# Shaping a nanobody against a Panacea domain protein

Target, an antitoxin SocA-like Panacea domain-containing protein from Bacteroidales: MNKIFAFDYMLSLFEQWYKEEGKESMNFQNCSKLSVLKLLFLTAAPKREGARDLLDVFNNFHALPYGPVESDIYNAIQDNRLPSYIVTERSIIKKENVILPYRIEDYTQVKDAVNTLKEKNEHLILLNAFSLVEITHKWESWRQSITFARLMEMSSYKMTIESIRNDRNKYFE

Starting nanobody: QLQLVESGGGLVQAGGSMRLSCAASRNVDSSLVGWHRQAPGKQRELVAKIAYGLAIYADSVKGRFTISRDNTKNTVYLQMNSLKVEDTAVYYCAAQYPDRDPDYWGQGTQVTVSS

The predicted pose of the binder on its target:
């Protein structure tokens, strides 16, 4: 599974989820880079102990002040390397007339992870970016890594796959 | 609100030892806790900081001072050995939580090292 294509497909699932839950005046195009980066973490992380996750695909999370960031996805966003979307600080623009360079049948694990997250909280997709940040701040893996970053006077610190998998986060309890 | 209370300061002769305590009103296990000091006429400087069992020291105190934490008492200690007149200062405890913006500071405890 290609990381960039997995995230591109994930954004289409977020768009569909937003349409299902949003009110008439709400538009997925008004979602921000910060929001979808937090939703990526919540989608990729296990939702209960021992559950399947996407951390073998999204394996480069770092703790930053505004929560976990997958650094390769961040760079792909900044470089406009997503097939179907342009993601900016304040908006998500869907590209026109895209021929997908991947088959969605090869990415069913992404759909399963989004559906599992939706089952935990169907309204999550509508939260503003800072509410999503606060949710990710409850993860002990983030709390430990950001504290190490501050101890070492670094701007970020790697969140290991093991720390995320073993996390006793308060949000999914 | 988190409150930090320093204790253990006082007068000590050069070459002596002293232990400072920083008692926290709430759990600080996930926070970065540090000791800072301010000598008369000088700016406040970092002495030592600790998080999750890892500690960093200012060069001027390495090998003489040890920072430690007792999570059962919400207390952080600074063990000061081989004290020098230059260590004379007001010592402050500070804590920074991962998800909160402002640092929390104690009111300080005076350490005076006499020759």
């Amino acid at each position: 599974m290609n990381k960039i294509f997995a995230f591109d497909y994930m954004l289409s699932l977020f768009e569909q989820w937003y349409k299902e839950e949003g009110k008439e005046s709400m538009n997925f195009q008004n979602c921000s880079k910060l929001s979808v980066l937090k939703l990526l973490f919540l989608t990729a992380a296990p939702k209960r102990e021992g559950a399947r996750d996407l951390l073998d695909v999204f394996n480069n999370f770092h703790a930053l002040p505004y929560g976990p960031v997958e650094s390769d996805i961040y760079n792909a966003i900044q470089d406009n390397r997503l097939p179907s979307y342009i993601v900016t600080e304040r908006s998500i623009i869907k590209k026109e007339n895209v021929i997908l360079p991947y088959r969605i049948e090869d990415y069913t694990q992404v759909k399963d992870a989004v559906n599992t997250l939706k089952e935990k909280n169907e309204h999550l997709i509508l939260l503003n970016a800072f509410s999503l940040v606060e949710i990710t701040h409850k993860w002990e893996s983030w709390r430990q890594s950001i504290t190490f970053a501050r101890l070492m006077e670094m701007s970020s610190y790697k969140m290991t796959i093991e720390s995320i998998r073993n996390d006793r986060n308060k949000y999914f309890e | 609100q988190l409150q930090l209370v320093e204790s253990g300061g006082g007068l000590v002769q050069a070459g002596g030892s002293m232990r400072l305590s920083c008692a926290a009103s709430r759990n600080v296990d996930s926070s970065l806790v540090g000791w800072h000091r301010q000598a008369p006429g000088k700016q406040r400087e970092l002495v030592a900081k600790i998080a999750y069992g890892l500690a960093i020291y200012a060069d001027s105190v390495k090998g003489r001072f040890t920072i430690s934490r007792d999570n059962t008492k919400n207390t952080v200690y600074l063990q000061m050995n081989s004290l020098k007149v230059e260590d004379t200062a007001v010592y402050y405890c500070a804590a920074q939580y991962p998800d909160r913006d402002p640092d929390y500071w104690g009111q300080g405890t005076q350490v005076t090292v006499s020759s």

The site is a mostly helical stretch of the target from H137 to E153. It mixes hydrophobic side chains (W142, I146, F148, L151, M152) with charged ones (E140, R143, R150, E153), and the binder meets it with its three variable loops, CDR1, CDR2 and CDR3. Residues are numbered sequentially along each chain, without an antibody numbering scheme.

All structures and binding effects here are computed predictions, not measurements. Each mutant carries substitutions in the binder and is compared with the baseline, the best design so far.

## The loops around target R143, R150 and L151

Binder Q96, in CDR3, only grazes target R150. Should we worry that Q96L harms binding?

Result: Yes, predicted binding is much worse, and the starting design remains the baseline. No reliable bound arrangement emerges. So light an original contact does not explain so large a loss.

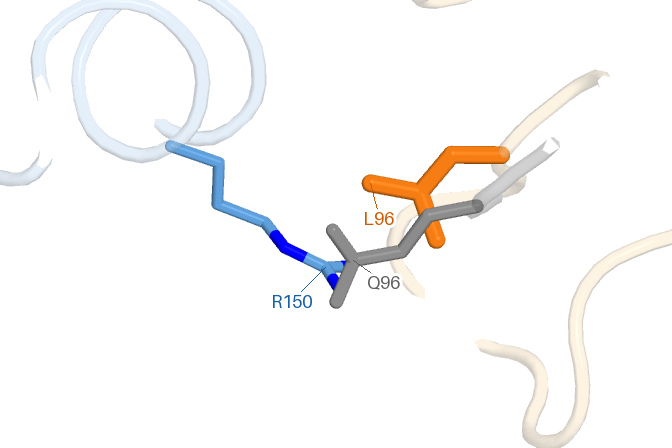
Q96L beside target R150, with the old side chain gray, the new one orange and the target's residues blue. These views use one predicted model apiece and draw its polar contacts as dashes; a bond that most other predictions lack is treated as absent in the text.

Binder S31, in CDR1, brushes target T147. What does S31A together with Q96L do to binding?

Result: The pair strengthens predicted binding, and both substitutions enter the baseline. A31 has no lasting contact with the target, and L96 only grazes R150. Since Q96L alone does badly, S31A makes the difference when leucine is present, perhaps by changing how the loops settle. Its effect alone is untested.

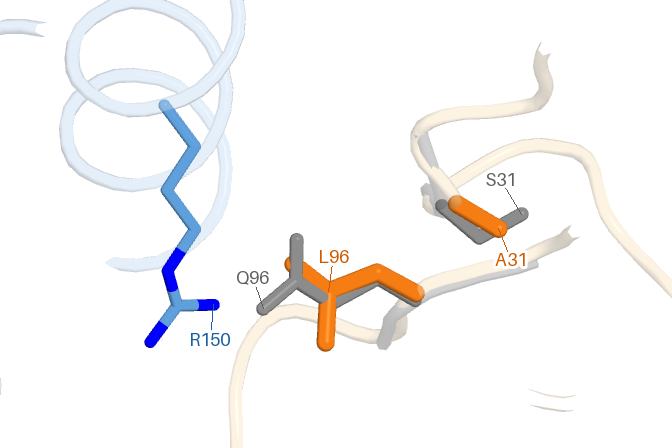
The Q96L and S31A mutant, shown with target R150.

Binder K49, in CDR2, lies against target L151, hydrogen-bonds to its backbone and forms a salt bridge with E153. What outcome would you anticipate from K49R?

Result: A steep predicted decline, so K49 stays. The mutant finds no dependable position on the target. Arginine keeps the positive charge, which suggests that lysine's shorter reach and compact tip matter for meeting both polar partners.

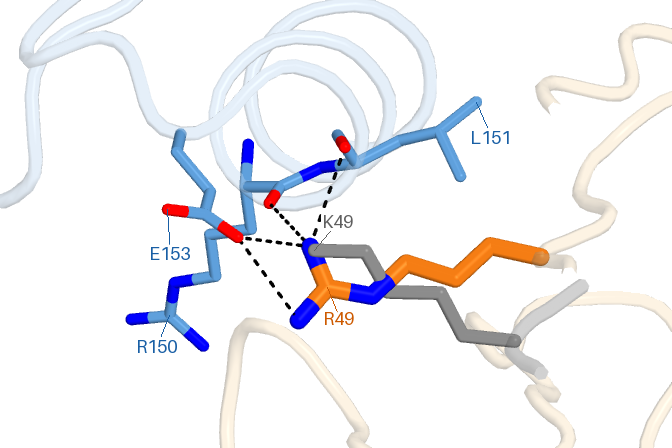
K49R with target R150, L151 and E153.

In this baseline, binder D99 in CDR3 lightly touches target H137, W142, R143 and R150. Does D99Q compromise binding?

Result: Yes, modelled binding suffers badly, and D99 is kept. The complex is no longer well defined. A likely reason is that neutral glutamine gives up a negative charge that suits the nearby target arginines.

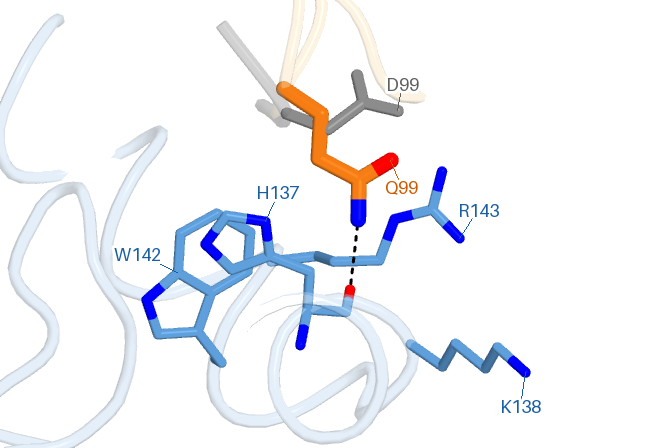
D99Q with target H137, K138, W142 and R143.

Binder Y97, in CDR3, hydrogen-bonds through its backbone to target R150. Is Y97P cause for concern?

Result: No, predicted binding is about the same, and the baseline keeps Y97. Proline preserves the backbone bond, so the tyrosine ring appears dispensable. Elsewhere, binder S30 gains a backbone hydrogen bond to target T147, while binder L54 loses contact with target L151.

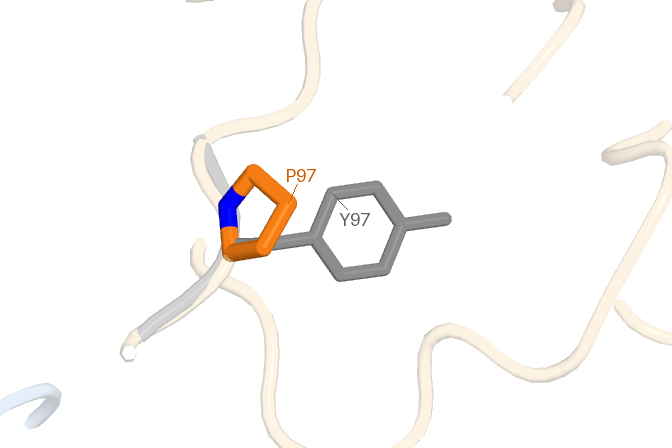
Y97P, with no target residue near enough to draw.

## CDR2 and CDR3 along the helix

Binder I56, in CDR2, rests against target L151 and M152. Binder R100, in CDR3, touches target P65 and sits near the like charge of target R150. What do I56P and R100T together do to binding?

Result: They greatly weaken predicted binding, and neither is kept. No convincing complex forms in the model. Proline may distort the CDR2 backbone and spoil hydrophobic packing, outweighing any relief of charge repulsion, but the two effects cannot be separated.

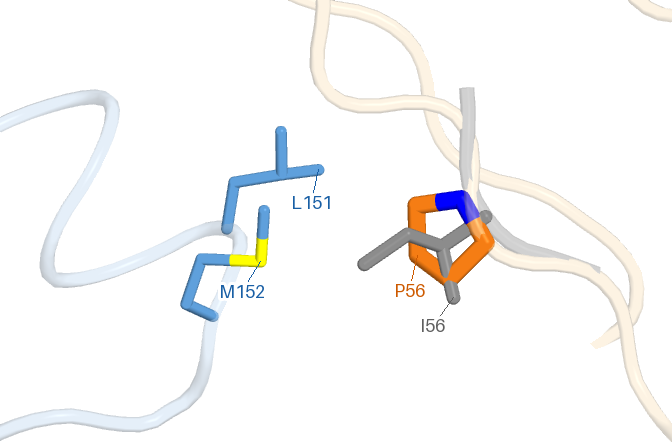
I56P with target L151 and M152, the mutant laid onto the earlier design's pose.

Binder G53, in CDR2, has no stable contact with the target. What would you expect from G53D?

Result: An improvement in predicted binding, and G53D joins the baseline. Aspartate makes no stable contact either, but binder A51 now lies against target F148 and L151, and the backbone of binder S30 bonds to target T147. Replacing flexible glycine may steady the loop and position its neighbours.

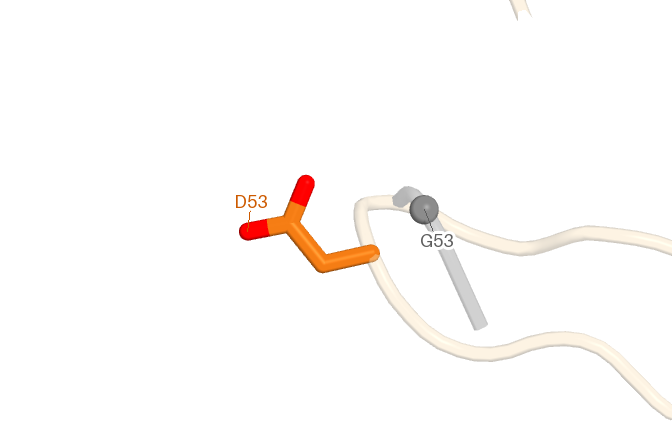
G53D, with no target residue within drawing range.

Binder P98, in CDR3, nestles against target W142, R143 and I146, and its backbone hydrogen-bonds to R150. Does P98V compromise binding?

Result: Yes, predicted binding falls sharply, so P98 stays. Valine touches target I146 and R150 but gives up W142, R143 and the backbone bond. The backbone bonds from binder S30 to target T147 and binder Y97 to target R150 also disappear. Proline's ring probably holds CDR3 in a shape that fits the helix.

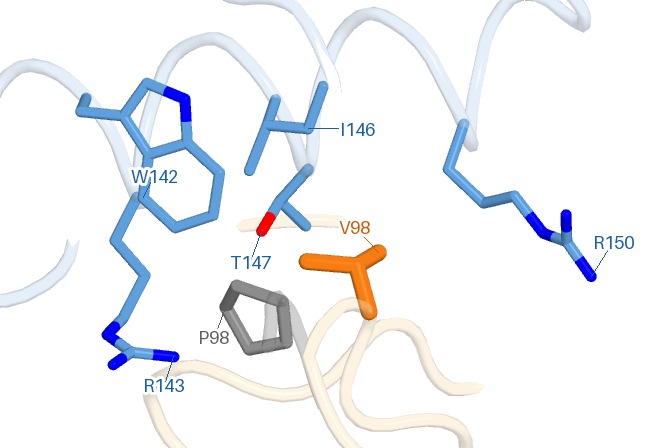
P98V with target W142, R143, I146, T147 and R150.

Binder P102, further along CDR3, makes no persistent contact with the target. Should we worry about P102Y?

Result: No, it is predicted to enhance binding and is carried forward. Y102 also lacks a persistent contact, yet binder L96 now presses on target R150, binder D99 meets target W142, and the backbone of binder R100 bonds to target R150. The benefit seems indirect, perhaps from a better seating of CDR3.

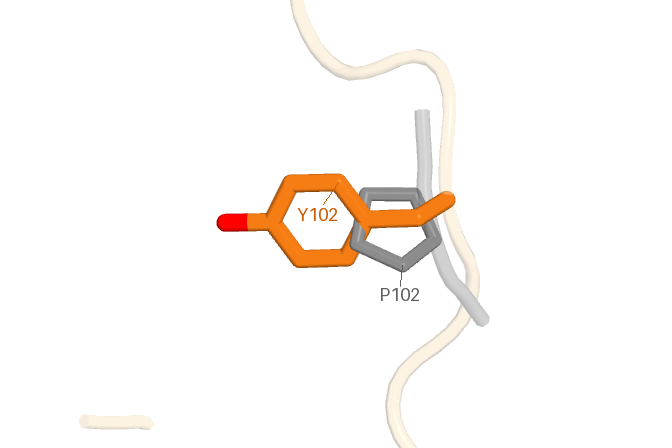
P102Y, with no target residue close enough to show.

## The surface around target F148

Binder Y52, in CDR2, hydrogen-bonds to target E140 and lies across Q144, T147 and F148. What does Y52N do to binding?

Result: It severely weakens computed binding, and Y52 remains. The binder's placement becomes uncertain. Asparagine can form hydrogen bonds, but it is probably too short to reach target E140 or cover the same surface.

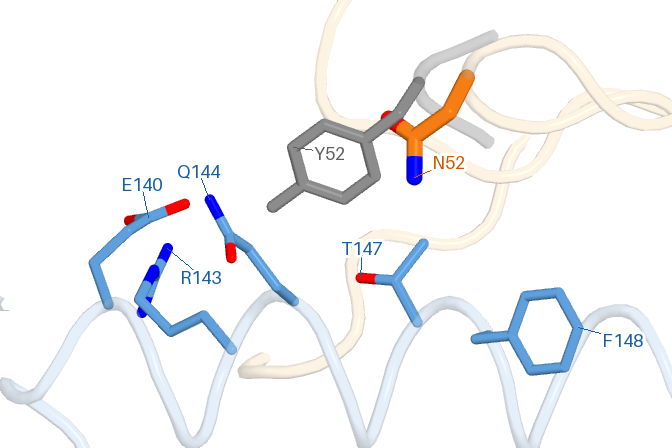
Y52N with target E140, R143, Q144, T147 and F148.

Binder L54, in CDR2, leans on target F148. If you try L54N, what outcome do you anticipate?

Result: A large predicted decline, so L54 stays. Asparagine still touches target F148, but binder A51 and Y52 both lose contact with that ring. Leucine likely supports a hydrophobic cluster that a polar amide cannot hold together.

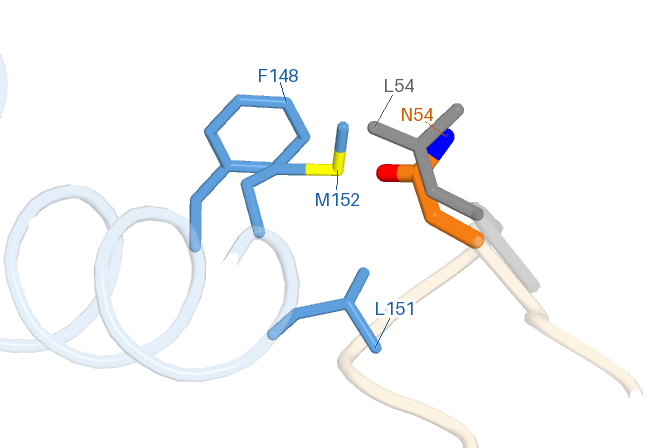
L54N with target F148, L151 and M152.

Binder Y52 spans the target from E140 to F148. Does Y52L compromise binding?

Result: Yes, predicted binding is weaker, and the baseline is unchanged. Leucine keeps only the contact with target F148, which binder A51 now loses. The decline is smaller than with asparagine, suggesting that leucine supplies part of the ring's hydrophobic packing, though it cannot replace the hydrogen bond.

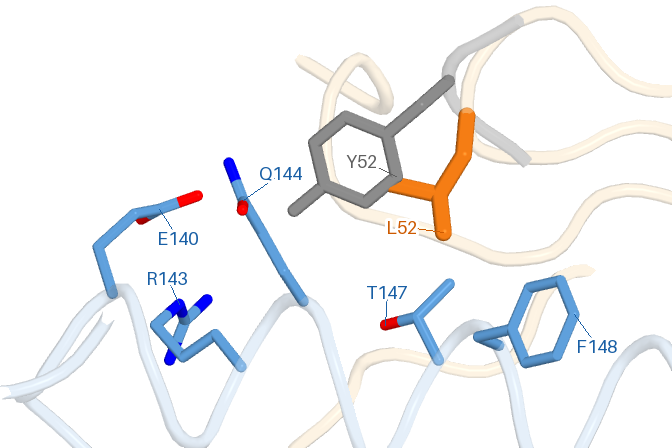
Y52L with target E140, R143, Q144, T147 and F148.

Binder A51, in CDR2, sits against target F148 and L151. Should we worry that A51K disrupts binding?

Result: Yes, binding is predicted to worsen greatly, so A51 is kept. The mutant has no well-defined bound position. A long, charged lysine probably cannot fit the snug hydrophobic space that a methyl group occupies.

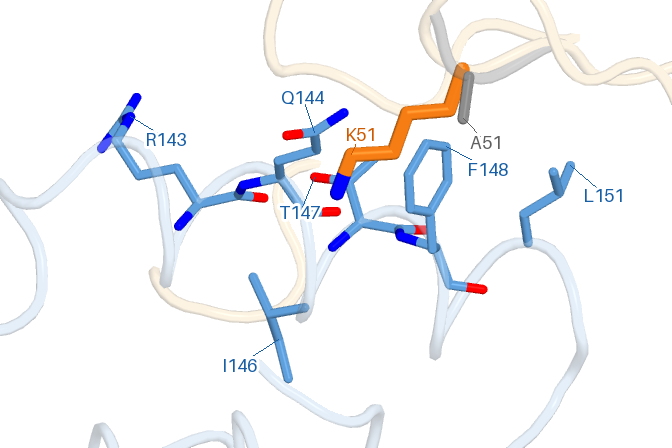
A51K laid onto the earlier design's pose, with target residues including T147, F148 and L151.

## The helix face from target E140 to R150

Binder L96, in CDR3, rests on target R150. What does L96V do to binding?

Result: Nothing notable. Predicted binding holds steady, and L96 stays in the baseline. Valine also rests on target R150, so a smaller hydrophobic side chain seems sufficient here.

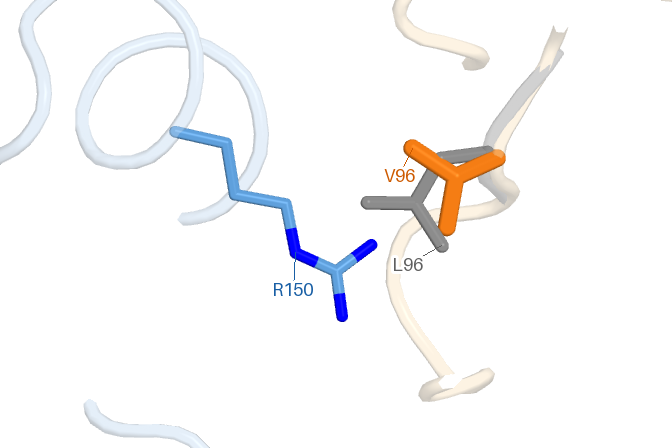
L96V beside target R150.

The hydroxyl-bearing ring of binder Y52 contacts target E140, Q144, T147 and F148. What would you expect from Y52I?

Result: A large drop in predicted binding, so tyrosine stays. Isoleucine merely brushes target Q144, and binder A51 loses contact with target F148. Like leucine, it lacks the ring and hydroxyl, and its branching next to the backbone may make it the poorer fit.

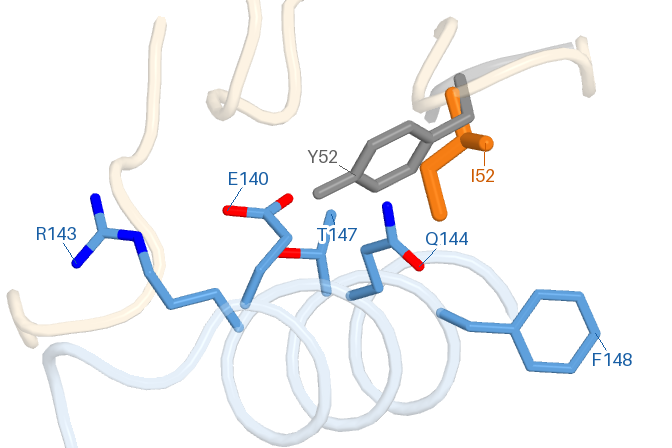
Y52I with target E140, R143, Q144, T147 and F148.

Binder P98 now lies against target W142 and R143, with its backbone bonded to R150. Does P98L compromise binding?

Result: Yes, modelled binding is far weaker, and P98 is retained. No trustworthy bound structure results. With both valine and leucine doing badly, proline's shape and backbone constraint appear to matter more than hydrophobic bulk.

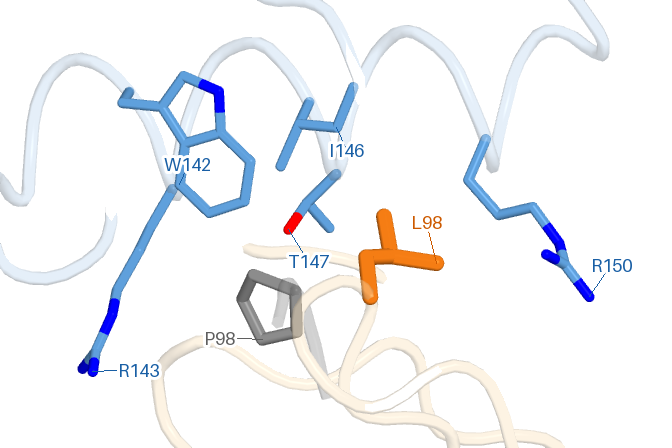
P98L with target W142, R143, I146, T147 and R150.

## The whole interface

The best design carries S31A, G53D, Q96L and P102Y. It is predicted to bind far better than the starting nanobody, and its interface is modelled with confidence.

Final nanobody: QLQLVESGGGLVQAGGSMRLSCAASRNVDSALVGWHRQAPGKQRELVAKIAYDLAIYADSVKGRFTISRDNTKNTVYLQMNSLKVEDTAVYYCAALYPDRDYDYWGQGTQVTVSS

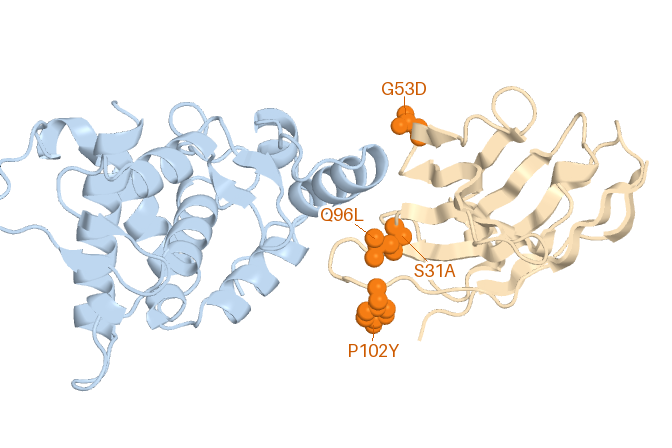
The final complex, with the target pale blue, the binder pale orange and the side chains that differ from the start as orange spheres.

In CDR2, the predictions favor hydrophobic cover for target F148, L151 and M152: a small alanine at binder position 51, leucine at 54 and probably isoleucine at 56. Beside that patch, they favor tyrosine at 52, whose hydroxyl can reach target E140, and lysine at 49 to pair with target E153.

In CDR3, they favor proline at 98 and an acidic residue at 99 against target W142 and R143, with the binder backbone at 97, 98 and 100 hydrogen-bonding to target R150. Binder position 97 tolerates proline. Position 96 accepts leucine or valine in the final design, although leucine does badly in the starting one, which has S31.

Binder A31, D53 and Y102 are favored despite having no steady target contact, probably because they shape the loops. The changes to avoid are a long, charged side chain at 51, a polar one at 54, loss of the tyrosine at 52 or the proline at 98, and even the mild-looking K49R and D99Q.